The target is an HPt (histidine phosphotransfer) domain-containing protein from Vibrio, possibly represented here by a single domain. Its site is a mostly helical surface that mixes hydrophobic and charged side chains, and the binder is a 93-residue minibinder.

Target sequence: MDEFNLLQNDKIVSLSAQVGEEMMSALLDLFKQELQQYIGQVESIDINSQTREQIARTCHAIKGSAPSFGAILLTEKAAEMDGFYKQQRFSEFDQQCAGLLSILRRTVYKLEQLQQQLR

Starting binder: MSSSEEKERRRRLRRKLEKKLEEIEESIEKGEKIDIDLFEELLDLVGEYNPPIYNLLRNRFDALKEDEGREEDYEDDLEYLRRMMKVIVEHSQ

Binder helices 3 and 4 form the starting interface. Each variant is compared with the template, the best design up to that point, and changes always refer to binder residues. All structures and effects on binding are computed rather than measured.

## Variant 1

The model suggests that E66Q/I88V leaves affinity about where it was. E66 only grazes target H60, and glutamine makes no steady contact. At position 88, the shorter valine still packs against target M23. The template stays.

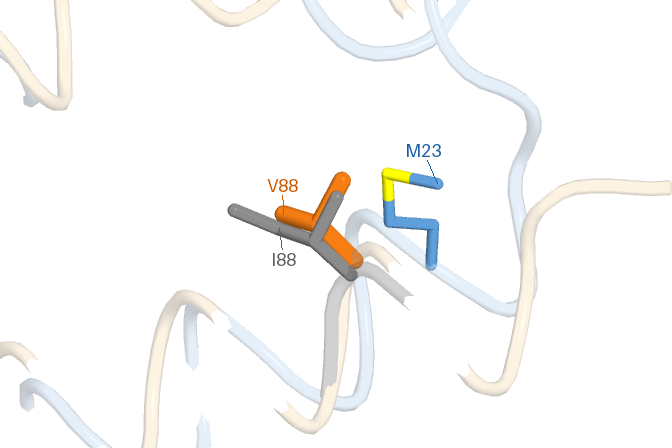
I88V beside target M23, with the old side chain in gray, the new one in orange and target residues in blue. In every panel, a dashed line is a polar contact in that particular model; only those that persist from model to model count as bonds in the text.

## Variant 2

Against the template, I53F/L56F is predicted to make a much poorer binder. Position 53 shifts from target V19 to L27, while F56 touches target F69 as well as S68. Binder E72 also comes near the like-charged target E53. Two rigid rings may fit poorly on helix 3, though neither is tested alone. Both are dropped.

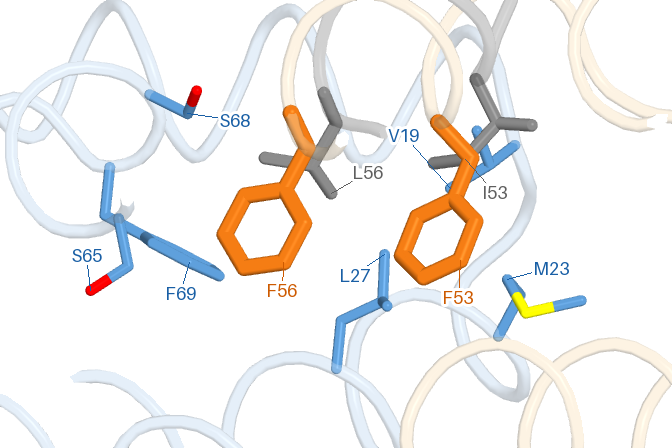
I53F/L56F with target V19, L27, S68 and F69.

## Variant 3

If L56I/R60F were made, binding would probably be compromised. I56 adds a contact with target L15. F60 still lies against target G64 and S65 but cannot keep arginine's salt bridge to target E34, a plausible cause of the decline. The pair is discarded.

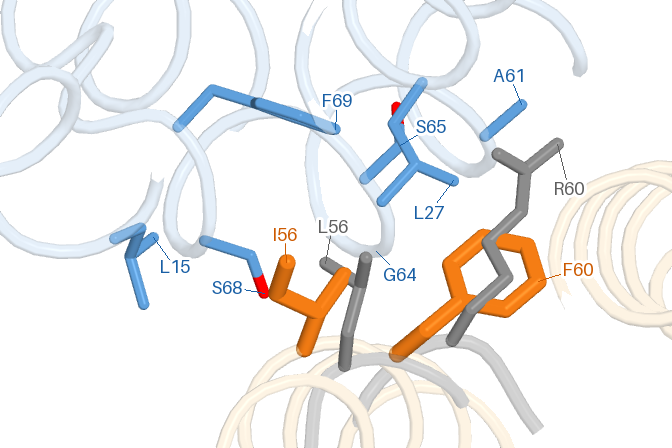
L56I/R60F with target L15, G64, S65 and S68.

## Variant 4

Introduced into the binder, R70D lowers predicted affinity. Neither side chain at this loop position steadily touches the target, and small gains and losses elsewhere do not clearly explain the result. R70 stays.

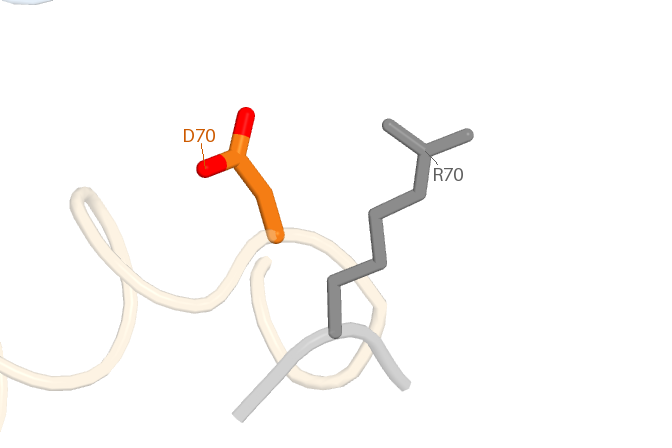
R70D, with no target residue close enough to be drawn.

## Variant 5

The model suggests that V87A leaves affinity far lower than before. Valine on helix 4 packs against target A26 and L27, and losing two methyl groups may weaken an anchor this template needs. The variant has no reliably predicted binding arrangement, so that explanation is tentative. V87 is retained.

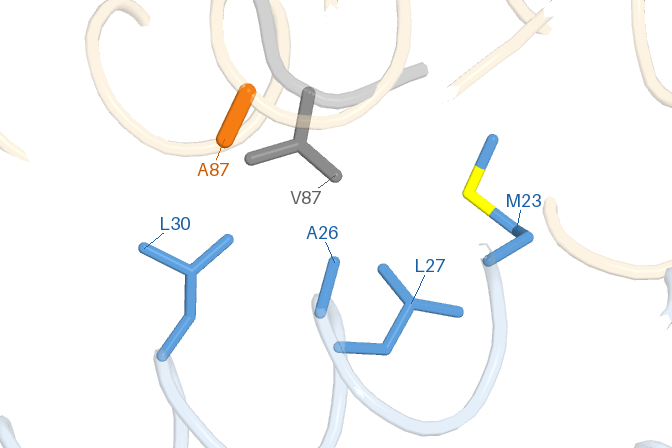
V87A with target M23, A26, L27 and L30.

## Variant 6

Against the template, A63H/M84Y is predicted to make a better binder. A63 offers only a backbone hydrogen bond to target H60, whereas histidine packs on H60 and G64 and bonds to the H60 backbone. M84 touches only target L30, whereas tyrosine packs on L27, L30 and F69 and hydrogen-bonds to E34 and the F31 backbone. A ring with a polar tip seems well suited to this mixed patch, although the two changes cannot be credited separately.

Binder E72 and D76 also gain salt bridges to target R57. This variant becomes the template.

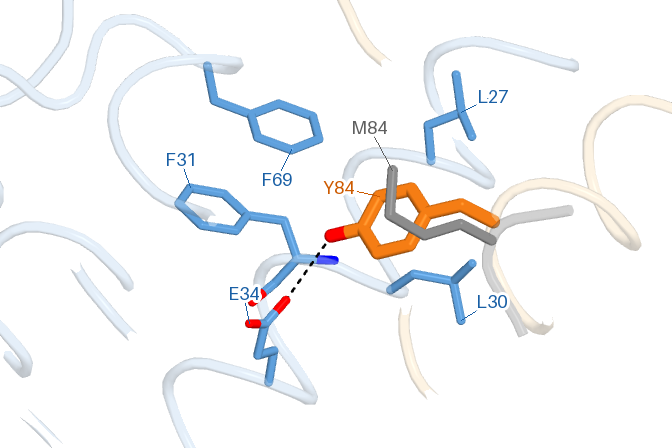
M84Y with target L27, L30, F31, E34 and F69.

## Variant 7

If D76A were made, binding would probably be little affected. Alanine gives up the salt bridge to target R57, perhaps cheaply because binder E72 and D73 also pair with that arginine. The change is not adopted.

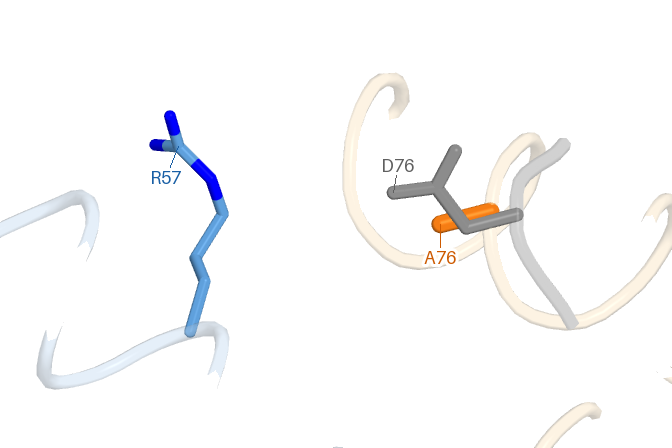
D76A beside target R57.

## Variant 8

Introduced into the binder, Y80R improves predicted affinity. Arginine on helix 4 keeps tyrosine's packing against target E34 but loses its hydrogen bond to target Q37. Binder Y84 now packs on E34 too, and binder L56 on target S68. Positive charge near the glutamate may help, although no new salt bridge appears. R80 enters the template.

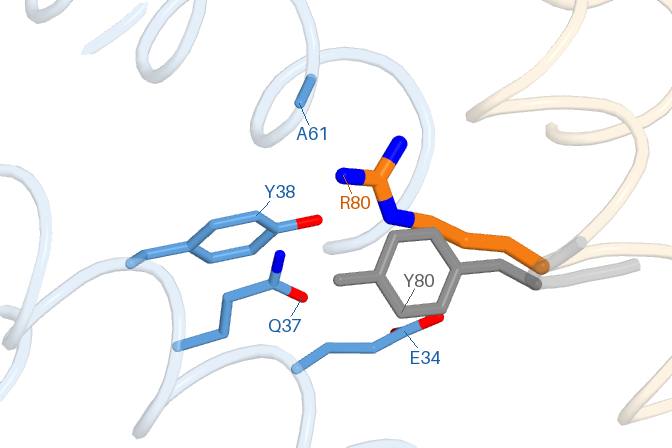
Y80R with target E34, Q37 and Y38.

## Variant 9

The model suggests that L56I/R83E leaves affinity lower than before. L56 packs on target L15, S68 and F69 and makes a backbone hydrogen bond to S68, while isoleucine keeps only the S68 packing. Position 83 still touches target L30, but with its charge reversed. Either the altered branching or the new charge could be responsible, and neither change is kept.

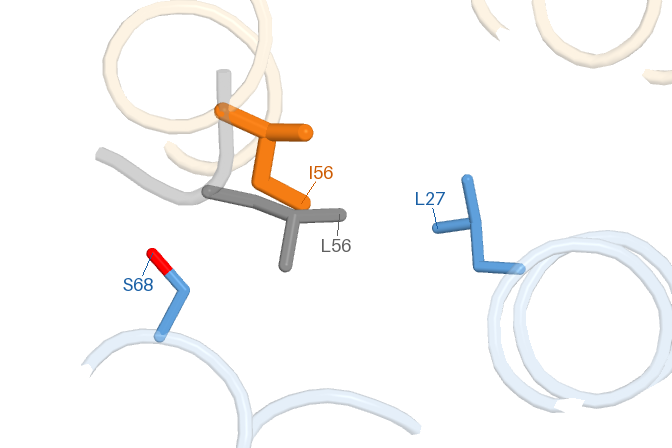
L56I with target L27 and S68, the old binder laid onto the new pose.

## Variant 10

Against the template, R70Q/V87A is predicted to leave binding about the same. Glutamine loses the hydrogen bond and packing that R70 now makes with target H60, and alanine barely reaches valine's partners, target A26, L27 and L30. V87A alone was very costly in variant 5, so contacts acquired since, such as those of binder Y84, may cushion the loss. An effect of R70Q cannot be excluded. The template stays.

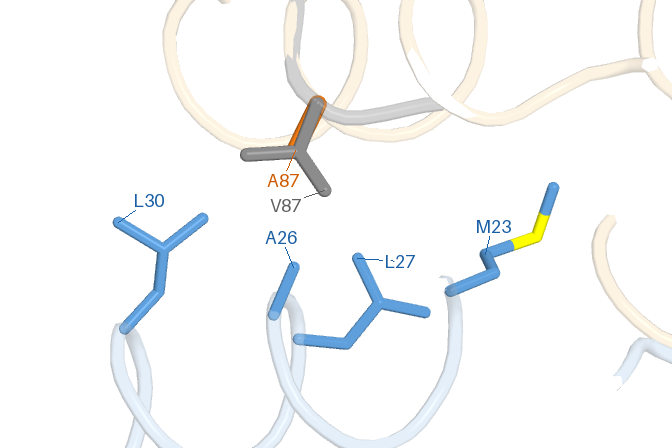
V87A with target A26, L27 and L30.

## Variant 11

If H63Y/E72D were made, binding would probably be weakened. Tyrosine adds packing on target K63 but loses histidine's hydrogen bond to the target H60 backbone. The shorter D72 no longer holds target R57, and binder D76 loses its bridge there too. These polar losses may together account for the decline. Both changes are dropped.

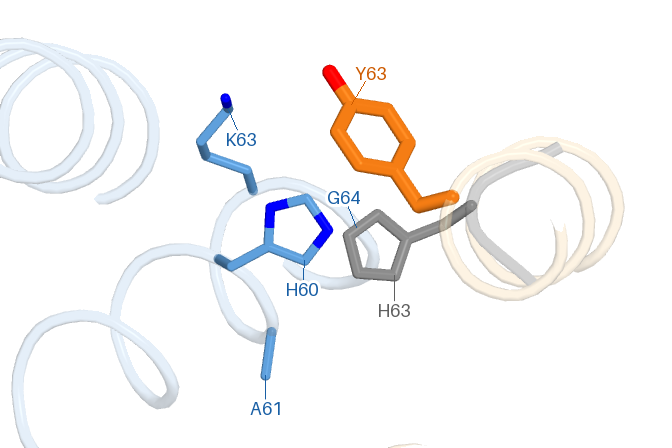
H63Y with target H60, K63 and G64.

## Variant 12

Introduced into the binder, D76L roughly conserves predicted affinity. Leucine loses the salt bridge to target R57 and finds no steady contact in its place. As with alanine, this bridge appears dispensable. The template is unchanged.

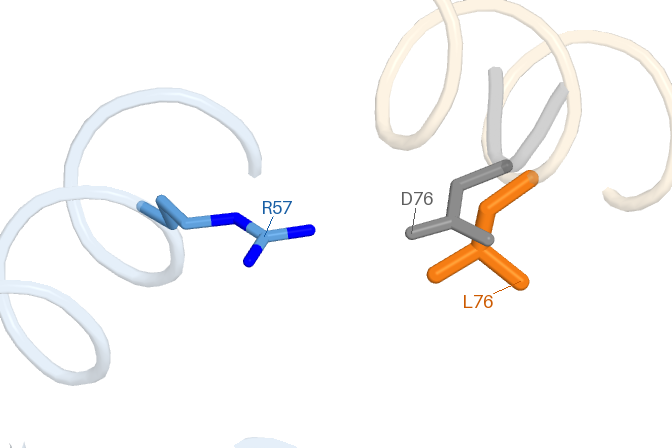
D76L beside target R57.

## Variant 13

The model suggests that R60N/S92D leaves affinity lower than before. Asparagine trades the salt bridge to target E34 and packing on S65 for a hydrogen bond to the G64 backbone. Near the binder's C-terminus, D92 packs on target M23, which serine only brushes. Binder Y84 also loses its bond to the target F31 backbone. As in variant 3, the missing salt bridge is a likely contributor, and the pair is discarded.

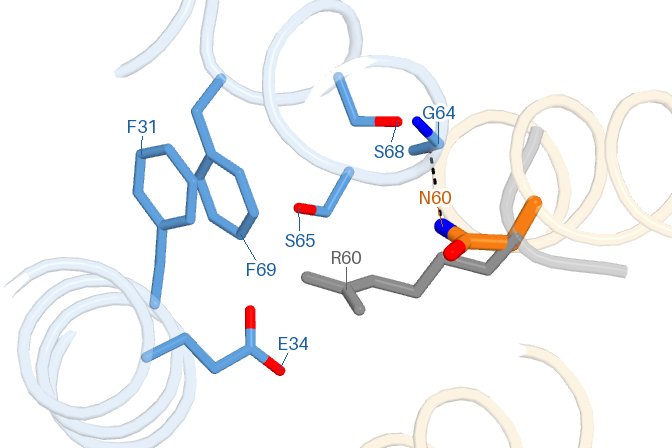
R60N with target E34, G64 and S65.

## Variant 14

Against the template, E72N is predicted to leave binding essentially unchanged. Neutral asparagine loses the salt bridge and hardly touches target R57, but the neighboring binder acids may suffice. This suggests that losing E72's bridge does not by itself explain variant 11. E72 stays.

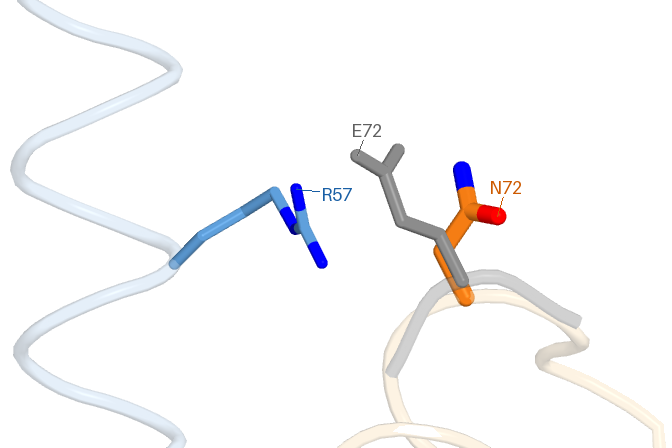
E72N beside target R57.

## Variant 15

If H63N/I88Y were made, binding would probably be severely compromised. N63 keeps the packing on target H60 and G64 and adds hydrogen bonds to H60. I88 packs on target M23 and L27, whereas tyrosine touches only M23, and binder L56 loses target F69. The bulky ring may disturb the hydrophobic fit, though its effect is not isolated. Extra hydrogen bonds evidently need not improve a prediction. Neither change is kept.

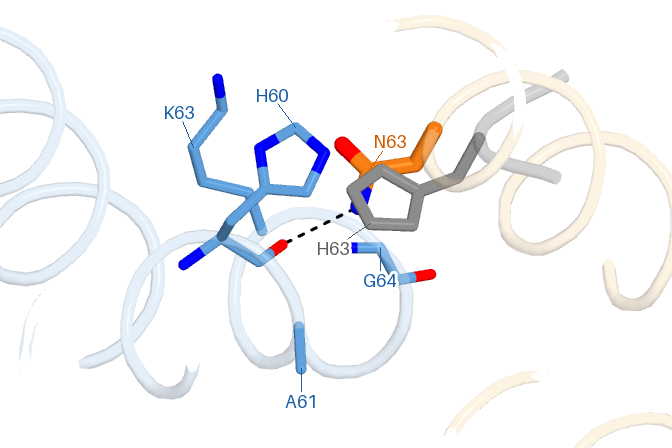
H63N with target H60, K63 and G64.

## Variant 16

Introduced into the binder, D73T leaves predicted affinity about the same. Threonine packs on target R57 in place of aspartate's salt bridge and no longer touches target H60. Binder D76 loses its bridge as well, but binder E72 remains to pair with R57. The template stays.

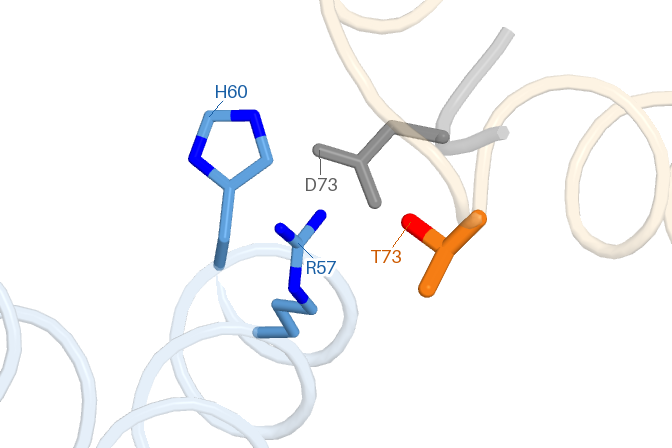
D73T with target R57 and H60.

## Variant 17

The model suggests that D73L/Y84R leaves affinity far lower than before. L73 loses target R57 and H60. R84 forms a salt bridge to target E34 and still touches L30, but gives up L27, F69 and the F31 backbone bond. Meanwhile, binder R60 loses its own bridge to E34. Since position 73 tolerates threonine, replacing the ring with a competing charge is the likelier cause. Both changes are dropped.

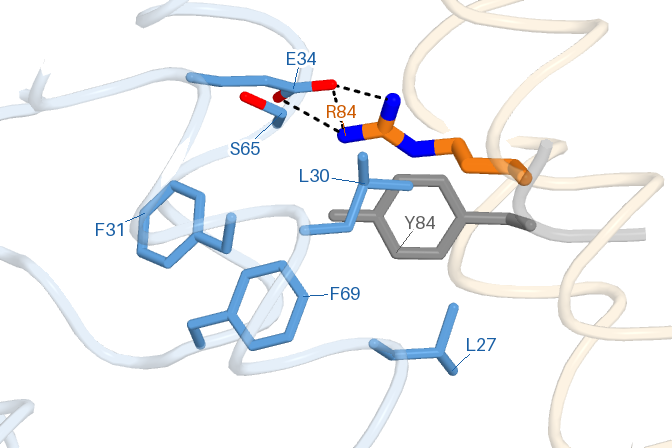
Y84R with target L27, L30, F31, E34 and F69.

## Variant 18

Against the template, K16V/I53M is predicted to make a better binder. Position 16, on helix 1, has no steady target contact before or after. I53 packs on target V19 and M23, and methionine extends this to L15 and L27. Its long, flexible chain may follow the hydrophobic surface better than isoleucine or phenylalanine, although an indirect effect of V16 remains possible. Both changes are carried forward.

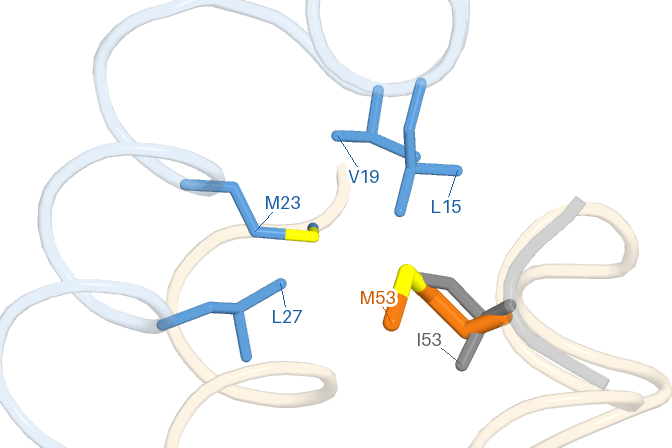
I53M with target L15, V19, M23 and L27.

## Final design and site preferences

The best design is variant 18, which carries K16V/I53M/A63H/Y80R/M84Y. It has a confidently modelled interface and is predicted to bind far better than the starting binder.

Final binder: MSSSEEKERRRRLRRVLEKKLEEIEESIEKGEKIDIDLFEELLDLVGEYNPPMYNLLRNRFDHLKEDEGREEDYEDDLERLRRYMKVIVEHSQ

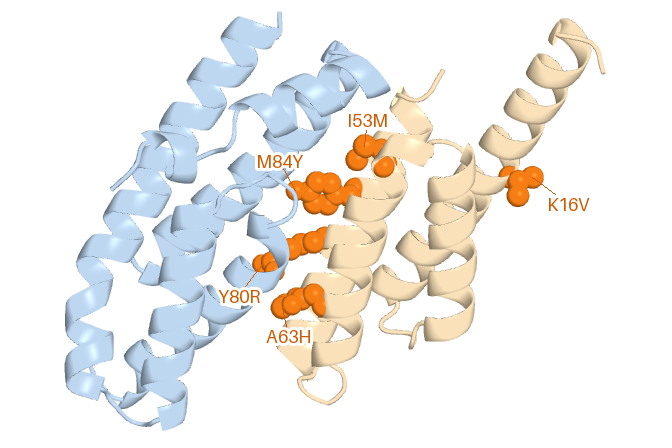
The final complex, with the target in pale blue, the binder in pale orange and side chains that differ from the start as orange spheres.

The predictions favor close coverage of the hydrophobic surface formed by target L15, V19, M23, L27, L30 and F69. In the binder, this means flexible methionine at 53, leucine at 56, valine at 87 and tyrosine at 84, whose hydroxyl can also serve nearby polar groups. Around target E34 they favor binder arginines, with R60 forming a salt bridge and R80 packing alongside. Histidine at 63 suits target H60 and G64. Binder acids at 72, 73 and 76 face target R57, but each appears individually replaceable.

The predictions disfavor variants with aromatic rings at both 53 and 56, isoleucine at 56, tyrosine at 63 or 88, arginine at 84, or loss of R60, though all of these come from paired changes. Aspartate at 70 is disfavored on its own. Alanine at 87 is best avoided unless the rest of the interface is already well supported.